Tuning a minibinder against a bacterial host attachment protein

Target, a bacterial host attachment protein: MIWVVNSNSIVCRIHEFYKKGAKLTLVKELQHPENKLKSGDLTADRPGHYQSSHAARGSYSQPSDPKEIKIDNFYREIAKDLDQERCKQSYDELIIIAPPHLNGLLFQHLDKHVKDLVINNIKKDLVHLPDHELIQFLATHAQFHTEI

Starting binder: QPLSEAEFFARFQRLLERYRREGDRRALRQARRLFNRFFDQNPEASDAFLIRVIRALSEAEEERAELEAEEEEGQ

Folding the sequences together gives this model.
Amino acid sequence: MIWVVNSNSIVCRIHEFYKKGAKLTLVKELQHPENKLKSGDLTADRPGHYQSSHAARGSYSQPSDPKEIKIDNFYREIAKDLDQERCKQSYDELIIIAPPHLNGLLFQHLDKHVKDLVINNIKKDLVHLPDHELIQFLATHAQFHTEI
Amino acid sequence: QPLSEAEFFARFQRLLERYRREGDRRALRQARRLFNRFFDQNPEASDAFLIRVIRALSEAEEERAELEAEEEEGQ
Repeated sequence: MIWVVNSNSIVCRIHEFYKKGAKLTLVKELQHPENKLKSGDLTADRPGHYQSSHAARGSYSQPSDPKEIKIDNFYREIAKDLDQERCKQSYDELIIIAPPHLNGLLFQHLDKHVKDLVINNIKKDLVHLPDHELIQFLATHAQFHTEI
Repeated sequence: QPLSEAEFFARFQRLLERYRREGDRRALRQARRLFNRFFDQNPEASDAFLIRVIRALSEAEEERAELEAEEEEGQ
């Protein structure tokens, strides 16, 4: 069974891909829940003049970008899910589709046994492709067609 | 030597136009092979350009599939 991980900074969609019949079936979708803005205080919509809703302390120069930390956590969660599903034998091979930076984050967190199952690593943001275009791309590029 | 984006796209479009004008399915297969070669040789091509090519190829493949379905029904 081939799983296709199609992901960006907001969402991860995992499909089963059937090379015969060129078909995708959605298995799961992981949303980035921490991408939401907090709006629990009275000061929403003060760009450039006000620090975060946790006030005077939250805007001061964290060494890491808080959005990047949350994205890294999201990708760590994806990697953990892929390893758990590998242990359950839910897939035999992986195709990874994610933008270059996020692709790198994913591979930092992947177990080596999961990495060994990656048959194609596509460093693009293709999350917005409708399924029929994604199917055609996979059938054409992922070398599942037999035409010469 | 790898094709530039411009050289690739010009050849790709000519193959799709030949397919549409003449019904030559060999041209569509050649466009598919050219796309695979270009994508493999140009990992740094922009996402926007790649999506444009994917969409154009998808449209041509859907046209082919529709024609084949019509031929089956025309019995």

All structures and effects described here come from computation, and none from experiment.

1. In the starting binder, our parent sequence, Phe35 rests on target Phe137 and Leu57 grazes target Gln136. Does F35Y/L57R send predicted binding up, down or flat? Prediction: Sharply down. The mutant cannot be placed reliably on the target. Tyrosine's hydroxyl may be unwelcome in a nonpolar contact, though the new arginine could also be responsible.

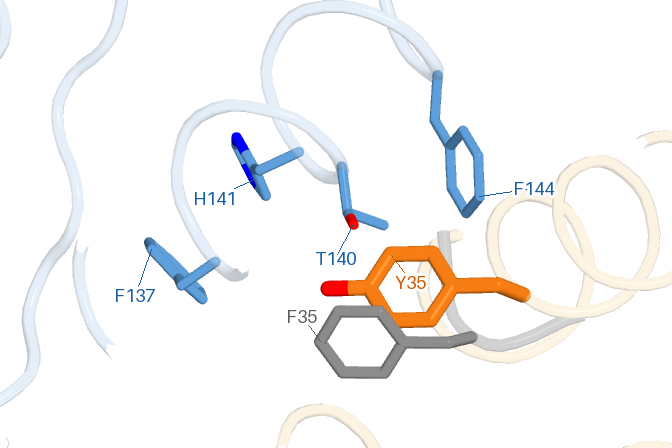
F35Y near target Phe137, Thr140 and His141, with the old side chain gray, the new one orange and target residues blue. Each close-up shows one of several predicted models, with close polar atoms joined by dashes; a bond that most other predictions lack is treated as absent in the text.

2. Binder Asp47 forms a salt bridge with target Lys124 and a hydrogen bond to the backbone of target Asp125. Binder Asp40 brushes target His141, and Ser46 has no lasting contact. What is the likely effect of D40S/S46Q/D47R? Prediction: Likely a large loss in binding. No dependable complex emerges, plausibly because arginine brings positive charge beside the lysine.

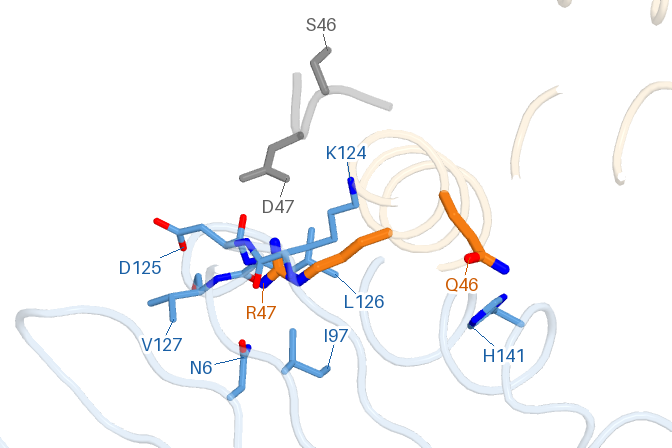
D47R and S46Q overlaid on the parent pose, near target Lys124 and Asp125.

3. Binder Phe35 touches target Phe137, while Ser58 lies against target Glu133 and Gln136. Is F35M/S58A expected to gain or lose affinity? Prediction: Neither, so the parent sequence stays. Met35 keeps target Phe137 and adds Thr140, while Ala58 keeps only Glu133. Elsewhere, binder Phe39 loses target Phe137 and His141, Leu50 picks up Phe137, and Arg32 hydrogen-bonds to Gln136. The gains and losses may cancel.

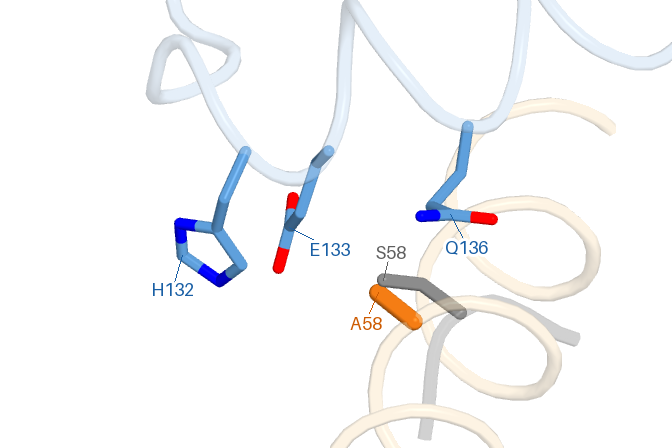
S58A beside target His132, Glu133 and Gln136.

4. Binder Ile51 covers target Leu126 and Leu129, and Glu62 hydrogen-bonds to target His132. Up, down or flat for I51G/E62Q? Prediction: Down. Gly51 hardly reaches target Leu129, Gln62 loses the hydrogen bond, and binder Asp47 stops packing on target Lys124. Glycine probably leaves the leucine patch exposed and may loosen the third helix.

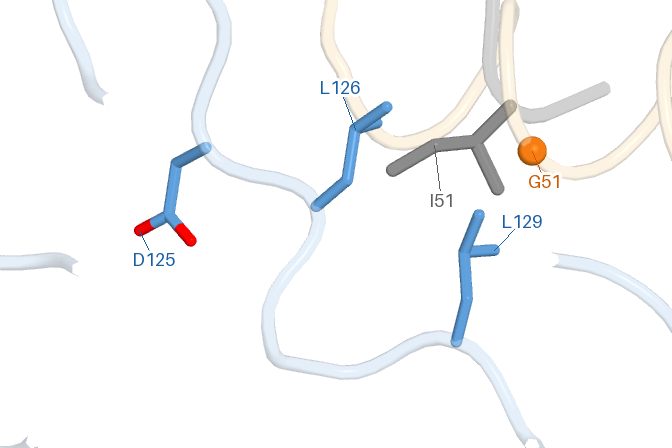
I51G opposite target Leu126 and Leu129.

5. Binder Leu50 packs against target Lys124, which Glu44 in the binder's loop only skims. What is E44R/L50E likely to do? Prediction: Likely a severe loss in binding, with no reliable pose. Glutamate might seem a natural partner for lysine, but position 50 probably needs to meet the nonpolar stem of that side chain.

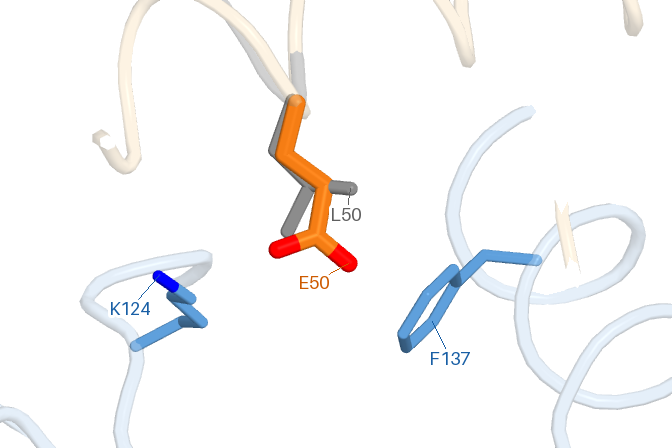
L50E overlaid on the parent pose, near target Lys124 and Phe137.

6. Binder Arg32 leans on target Thr140, Leu50 packs on target Lys124, and Glu44 lies at that lysine's fringe. Does R32Q/E44Q/L50Q gain or lose predicted affinity? Prediction: It loses a great deal, and its placement is uncertain. Even an uncharged polar group may suit position 50 poorly, although the mutations are not separated here.

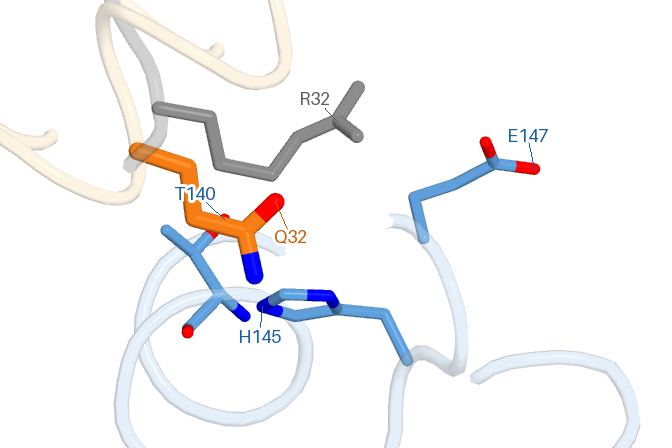
R32Q overlaid on the parent pose, near target Thr140.

7. Binder Ile54 contacts target Leu129, Glu133 and Phe137, and Arg55 forms a salt bridge with that glutamate. Glu44 and Leu57 lightly touch target Lys124 and Gln136, respectively. Which way does E44T/I54L/R55I/L57F move binding? Prediction: Far down, with no trustworthy pose. Isoleucine cannot replace the salt bridge, and leucine, branching farther from the backbone, may fit position 54 poorly.

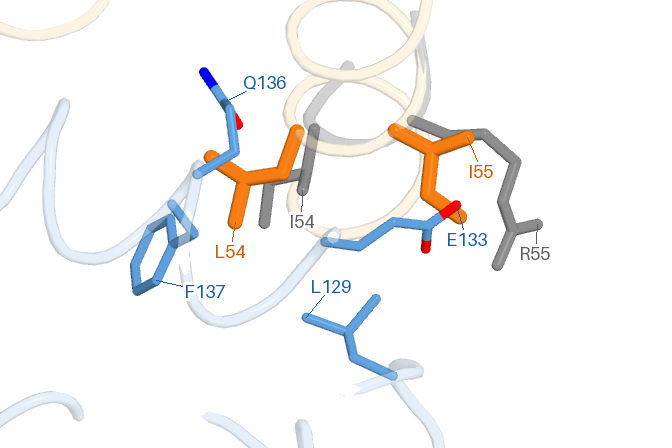
I54L and R55I overlaid on the parent pose, near target Leu129, Glu133 and Phe137.

8. Binder Arg32 meets target Thr140, Asp47 holds target Lys124 and Asp125, and Ser58 meets target Glu133 and Gln136. What should we expect from R32E/D47L/S58Y? Prediction: Likely a major loss in binding. The mutant finds no clear position. Leucine cannot make aspartate's polar bonds, and tyrosine may be too large for the serine's space.

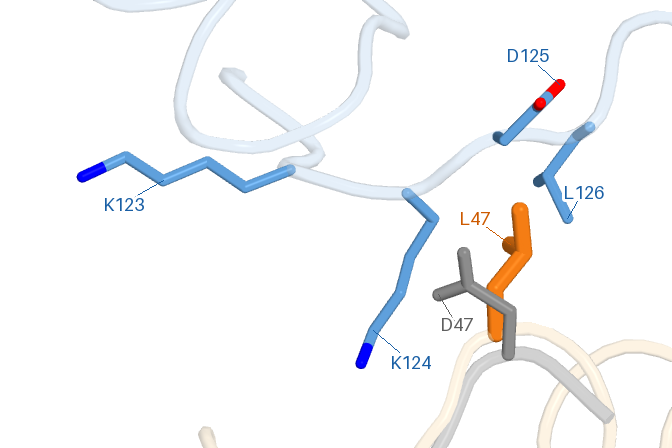
D47L overlaid on the parent pose, near target Lys124, Asp125 and Leu126.

9. Binder Asp47 and Leu50 both contact target Lys124, and the aspartate also bonds to the target backbone. Is affinity predicted to rise or fall with D47Y/L50Y? Prediction: It falls steeply, and no convincing complex forms. Two large rings probably crowd the site while removing the charge that paired with the lysine.

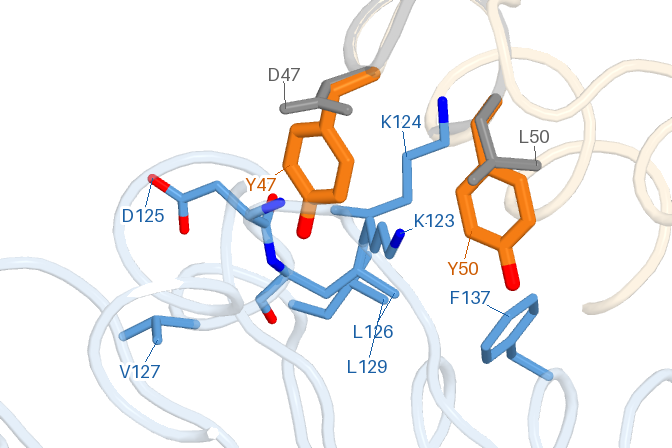
D47Y and L50Y overlaid on the parent pose, near target Lys124, Leu126 and Phe137.

10. Binder Phe39 sits among target Lys124, Phe137 and His141, and the backbone of Ala45 hydrogen-bonds to that lysine. Up, down or flat for F39W/A45R? Prediction: Down, with an uncertain pose. Tryptophan may overfill the site, or arginine may repel the lysine.

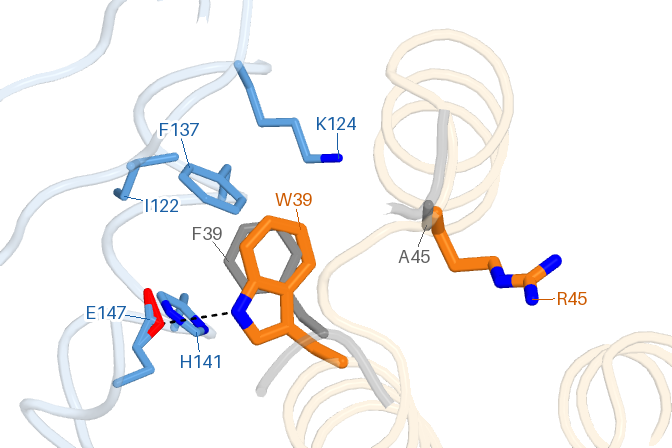
F39W and A45R near target Lys124, Phe137 and His141.

11. Binder Glu44 skims target Lys124, Asp47 pairs with it, and Ile54 covers target Leu129, Glu133 and Phe137. What is the likely effect of E44D/D47E/I54R? Prediction: Likely a large loss in binding, without a dependable pose. Both acidic swaps preserve charge, so arginine in a largely nonpolar patch is the natural suspect. Glutamate's extra length at position 47 could also matter.

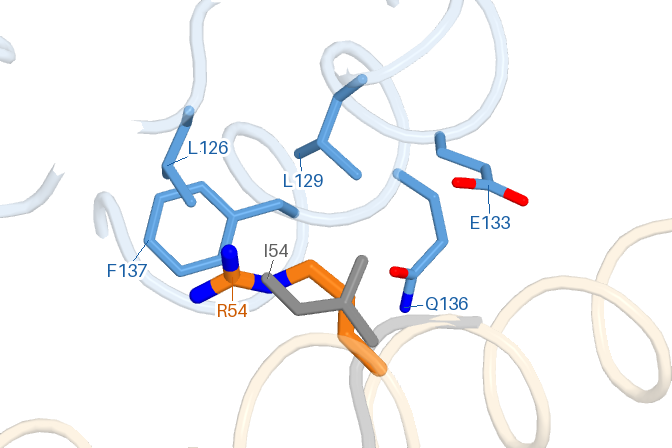
I54R overlaid on the parent pose, near target Leu129, Glu133 and Phe137.

12. Binder Arg32 rests on target Thr140, and Asp47, near the start of the third helix, engages target Lys124 and Asp125. Does R32F/D47P gain or lose modelled affinity? Prediction: It loses heavily, and cannot be positioned with confidence. Proline offers neither charge nor a hydrogen-bonding side chain, which may explain the result, but the phenylalanine's share is unknown.

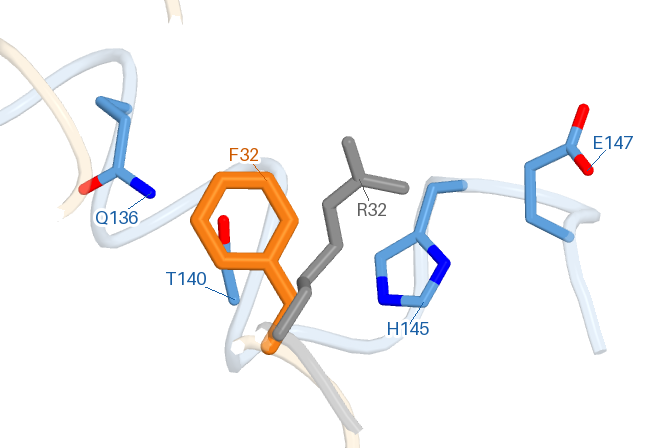
R32F overlaid on the parent pose, near target Gln136 and Thr140.

13. Binder Phe35 contacts target Phe137, and the Ala45 backbone bonds to target Lys124. Leu57 grazes target Gln136, while Ser58 packs on it and Glu133. Where does F35V/A45S/L57I/S58H take binding? Prediction: Far down, with no settled pose. Valine may be too short to reach the target ring, and histidine too bulky for position 58.

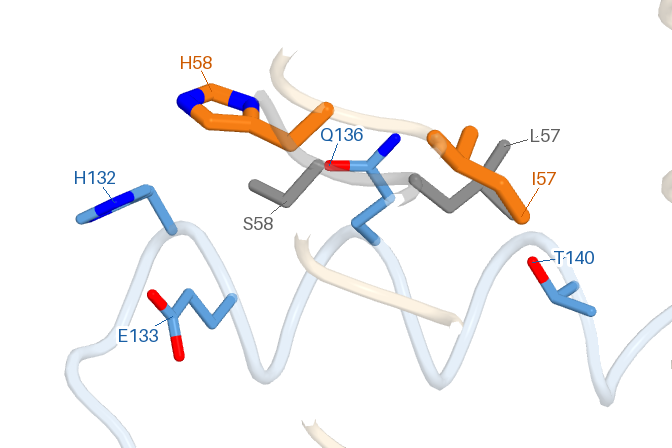
S58H and L57I near target His132, Glu133 and Gln136.

14. Binder Arg32 packs on target Thr140, while Arg33 has no regular partner on the target. What is R32Q/R33K likely to do? Prediction: Likely a gain in binding, and this mutant becomes the parent sequence. Gln32 keeps the packing and adds a hydrogen bond to target Thr140, a plausible source of the gain, while Lys33 still makes no steady contact. Since mutant 6 also carried R32Q, its loss more probably came from E44Q or L50Q.

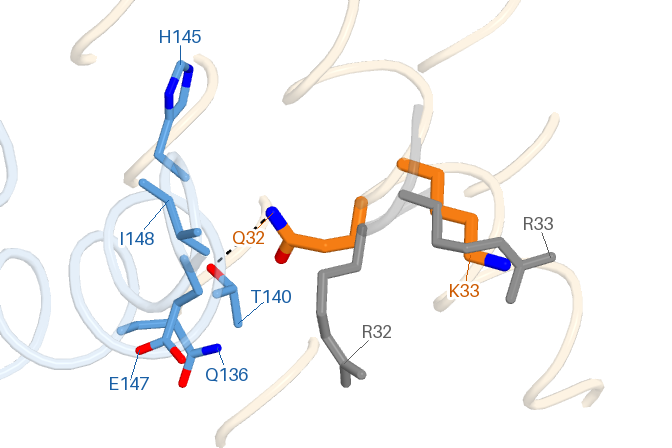
R32Q and R33K near target Gln136 and Thr140.

15. In the new parent sequence, Phe35 touches target Phe137, and Phe39 contacts target Ile122, Lys124, Phe137 and His141. Binder Asn42 brushes target Lys124, and Ser58 meets target Glu133 and Gln136. Does F35K/F39S/N42E/S58H gain or lose predicted affinity? Prediction: It loses greatly, leaving no credible pose. Replacing both rings with polar side chains probably strips the nonpolar cover from target Phe137.

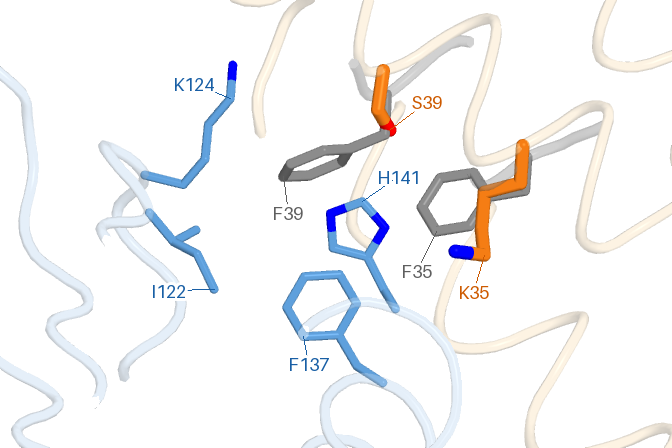
F39S and F35K overlaid on the parent pose, near target Lys124, Phe137 and His141.

16. Binder Asn36 hydrogen-bonds to the backbone of target Thr140, the Ala45 backbone bonds to target Lys124, and Glu61 packs on target Gln136. Up, down or flat for N36H/A45V/E61V? Prediction: Strongly up, so all three mutations pass into the parent sequence. His36 hydrogen-bonds to target His141 and packs against it, Phe144 and Thr146, while both valines retain their predecessors' contacts. Binder Phe35 adds target Thr140 and His141, and Leu50 adds Leu126, though Gln32 loses its hydrogen bond and Phe39 leaves Lys124 and Phe137. A ring that can both pack and hydrogen-bond is an appealing explanation, but N36H is never tried alone.

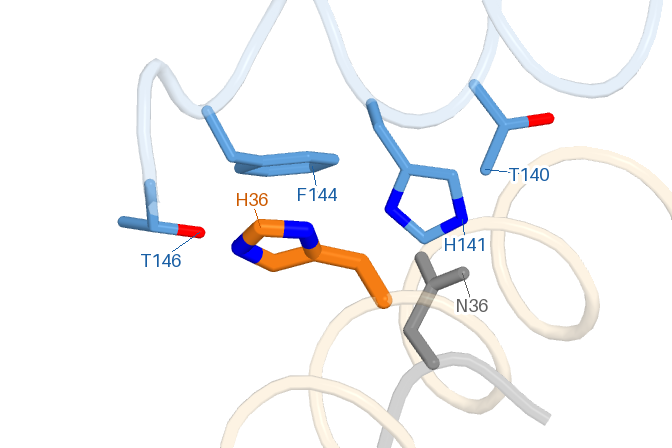
N36H among target Thr140, His141, Phe144 and Thr146.

17. Binder Phe39 now rests on target Ile148. Leu50 contacts target Lys124, Leu126 and Phe137, and Ile54 contacts target Leu129, Glu133 and Phe137. Phe12, in the first helix, has no steady target contact. What is the likely effect of F12Y/F39M/L50V/I54V? Prediction: Likely a gain in binding, and the mutant becomes the parent sequence. Met39 reaches target Lys124, Phe137 and His141, and binder Asp47 adds packing on target Asp125. Each valine gives up a target leucine but keeps its other partners, and Tyr12 stays clear. Flexible methionine and smaller neighbors may together settle more comfortably around target Phe137.

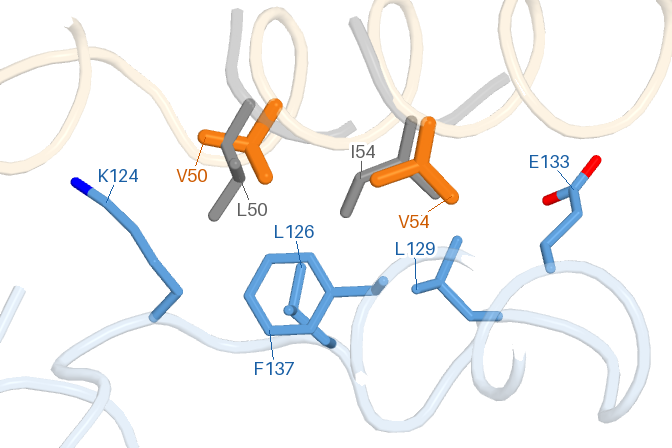
I54V and L50V near target Lys124, Leu126, Leu129, Glu133 and Phe137.

18. Binder Asp40 just reaches target Ile148, and Val50 packs on target Lys124 and Phe137. Is D40I/V50Y expected to gain or lose affinity? Prediction: It loses a great deal, so the parent sequence stands. Ile40 has no stable contact, while Tyr50 adds target Ile122 and Leu126. Binder Tyr12 and Gln32 gain hydrogen bonds, but His36 loses its bond to target His141, Phe35 leaves Thr140, and Met39 leaves Lys124. The large ring may push the interface out of register despite touching more residues.

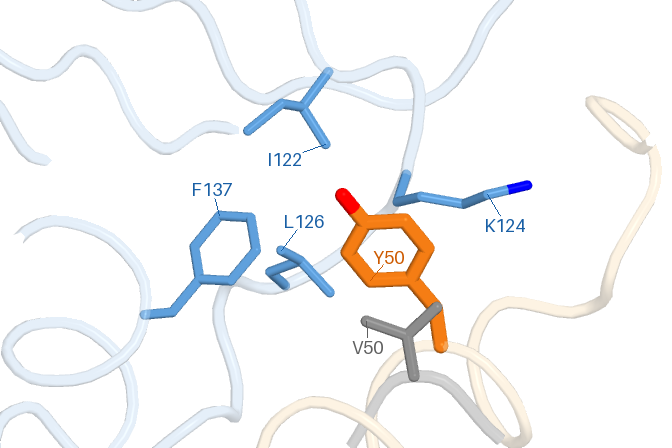
V50Y among target Ile122, Lys124, Leu126 and Phe137.

The best design is mutant 17, which carries F12Y/R32Q/R33K/N36H/F39M/A45V/L50V/I54V/E61V. It has a confidently modelled interface and is predicted to bind far better than the starting binder.

Final binder: QPLSEAEFFARYQRLLERYRREGDRRALRQAQKLFHRFMDQNPEVSDAFVIRVVRALSEAVEERAELEAEEEEGQ

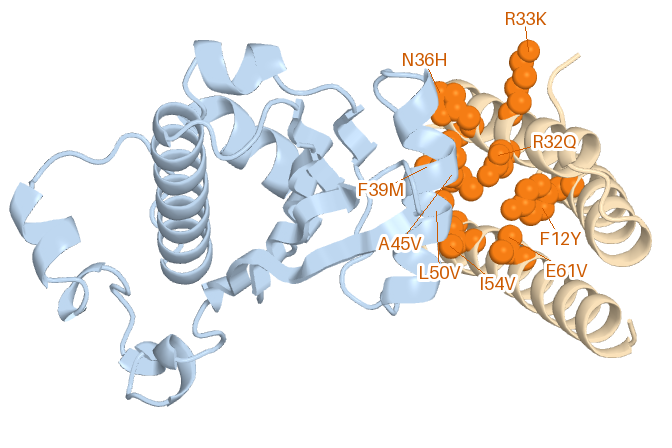
The final complex, with the target pale blue, the binder pale orange and the side chains changed from the start as orange spheres.

The predictions favor nonpolar cover around target Phe137: phenylalanine or methionine at binder position 35, methionine at 39, and compact valines at 50 and 54. Beside these, binder Ile51 covers target Leu126 and Leu129. At the rim, they favor binder His36 bonding to target His141 and packing on Phe144, with Gln32 against target Thr140.

They also favor keeping the polar anchors. Binder Asp47 engages target Lys124 and the Asp125 backbone, the loop backbone at binder positions 43 and 45 bonds to that lysine, and binder Arg55 pairs with target Glu133. Position 58 appears to need something small, such as serine or alanine.

The changes to avoid are polar or charged side chains in the nonpolar center, large rings at 50 or 58, glycine at 51, and replacement of Asp47. Every mutant combines several mutations, so these preferences for single positions remain inferences.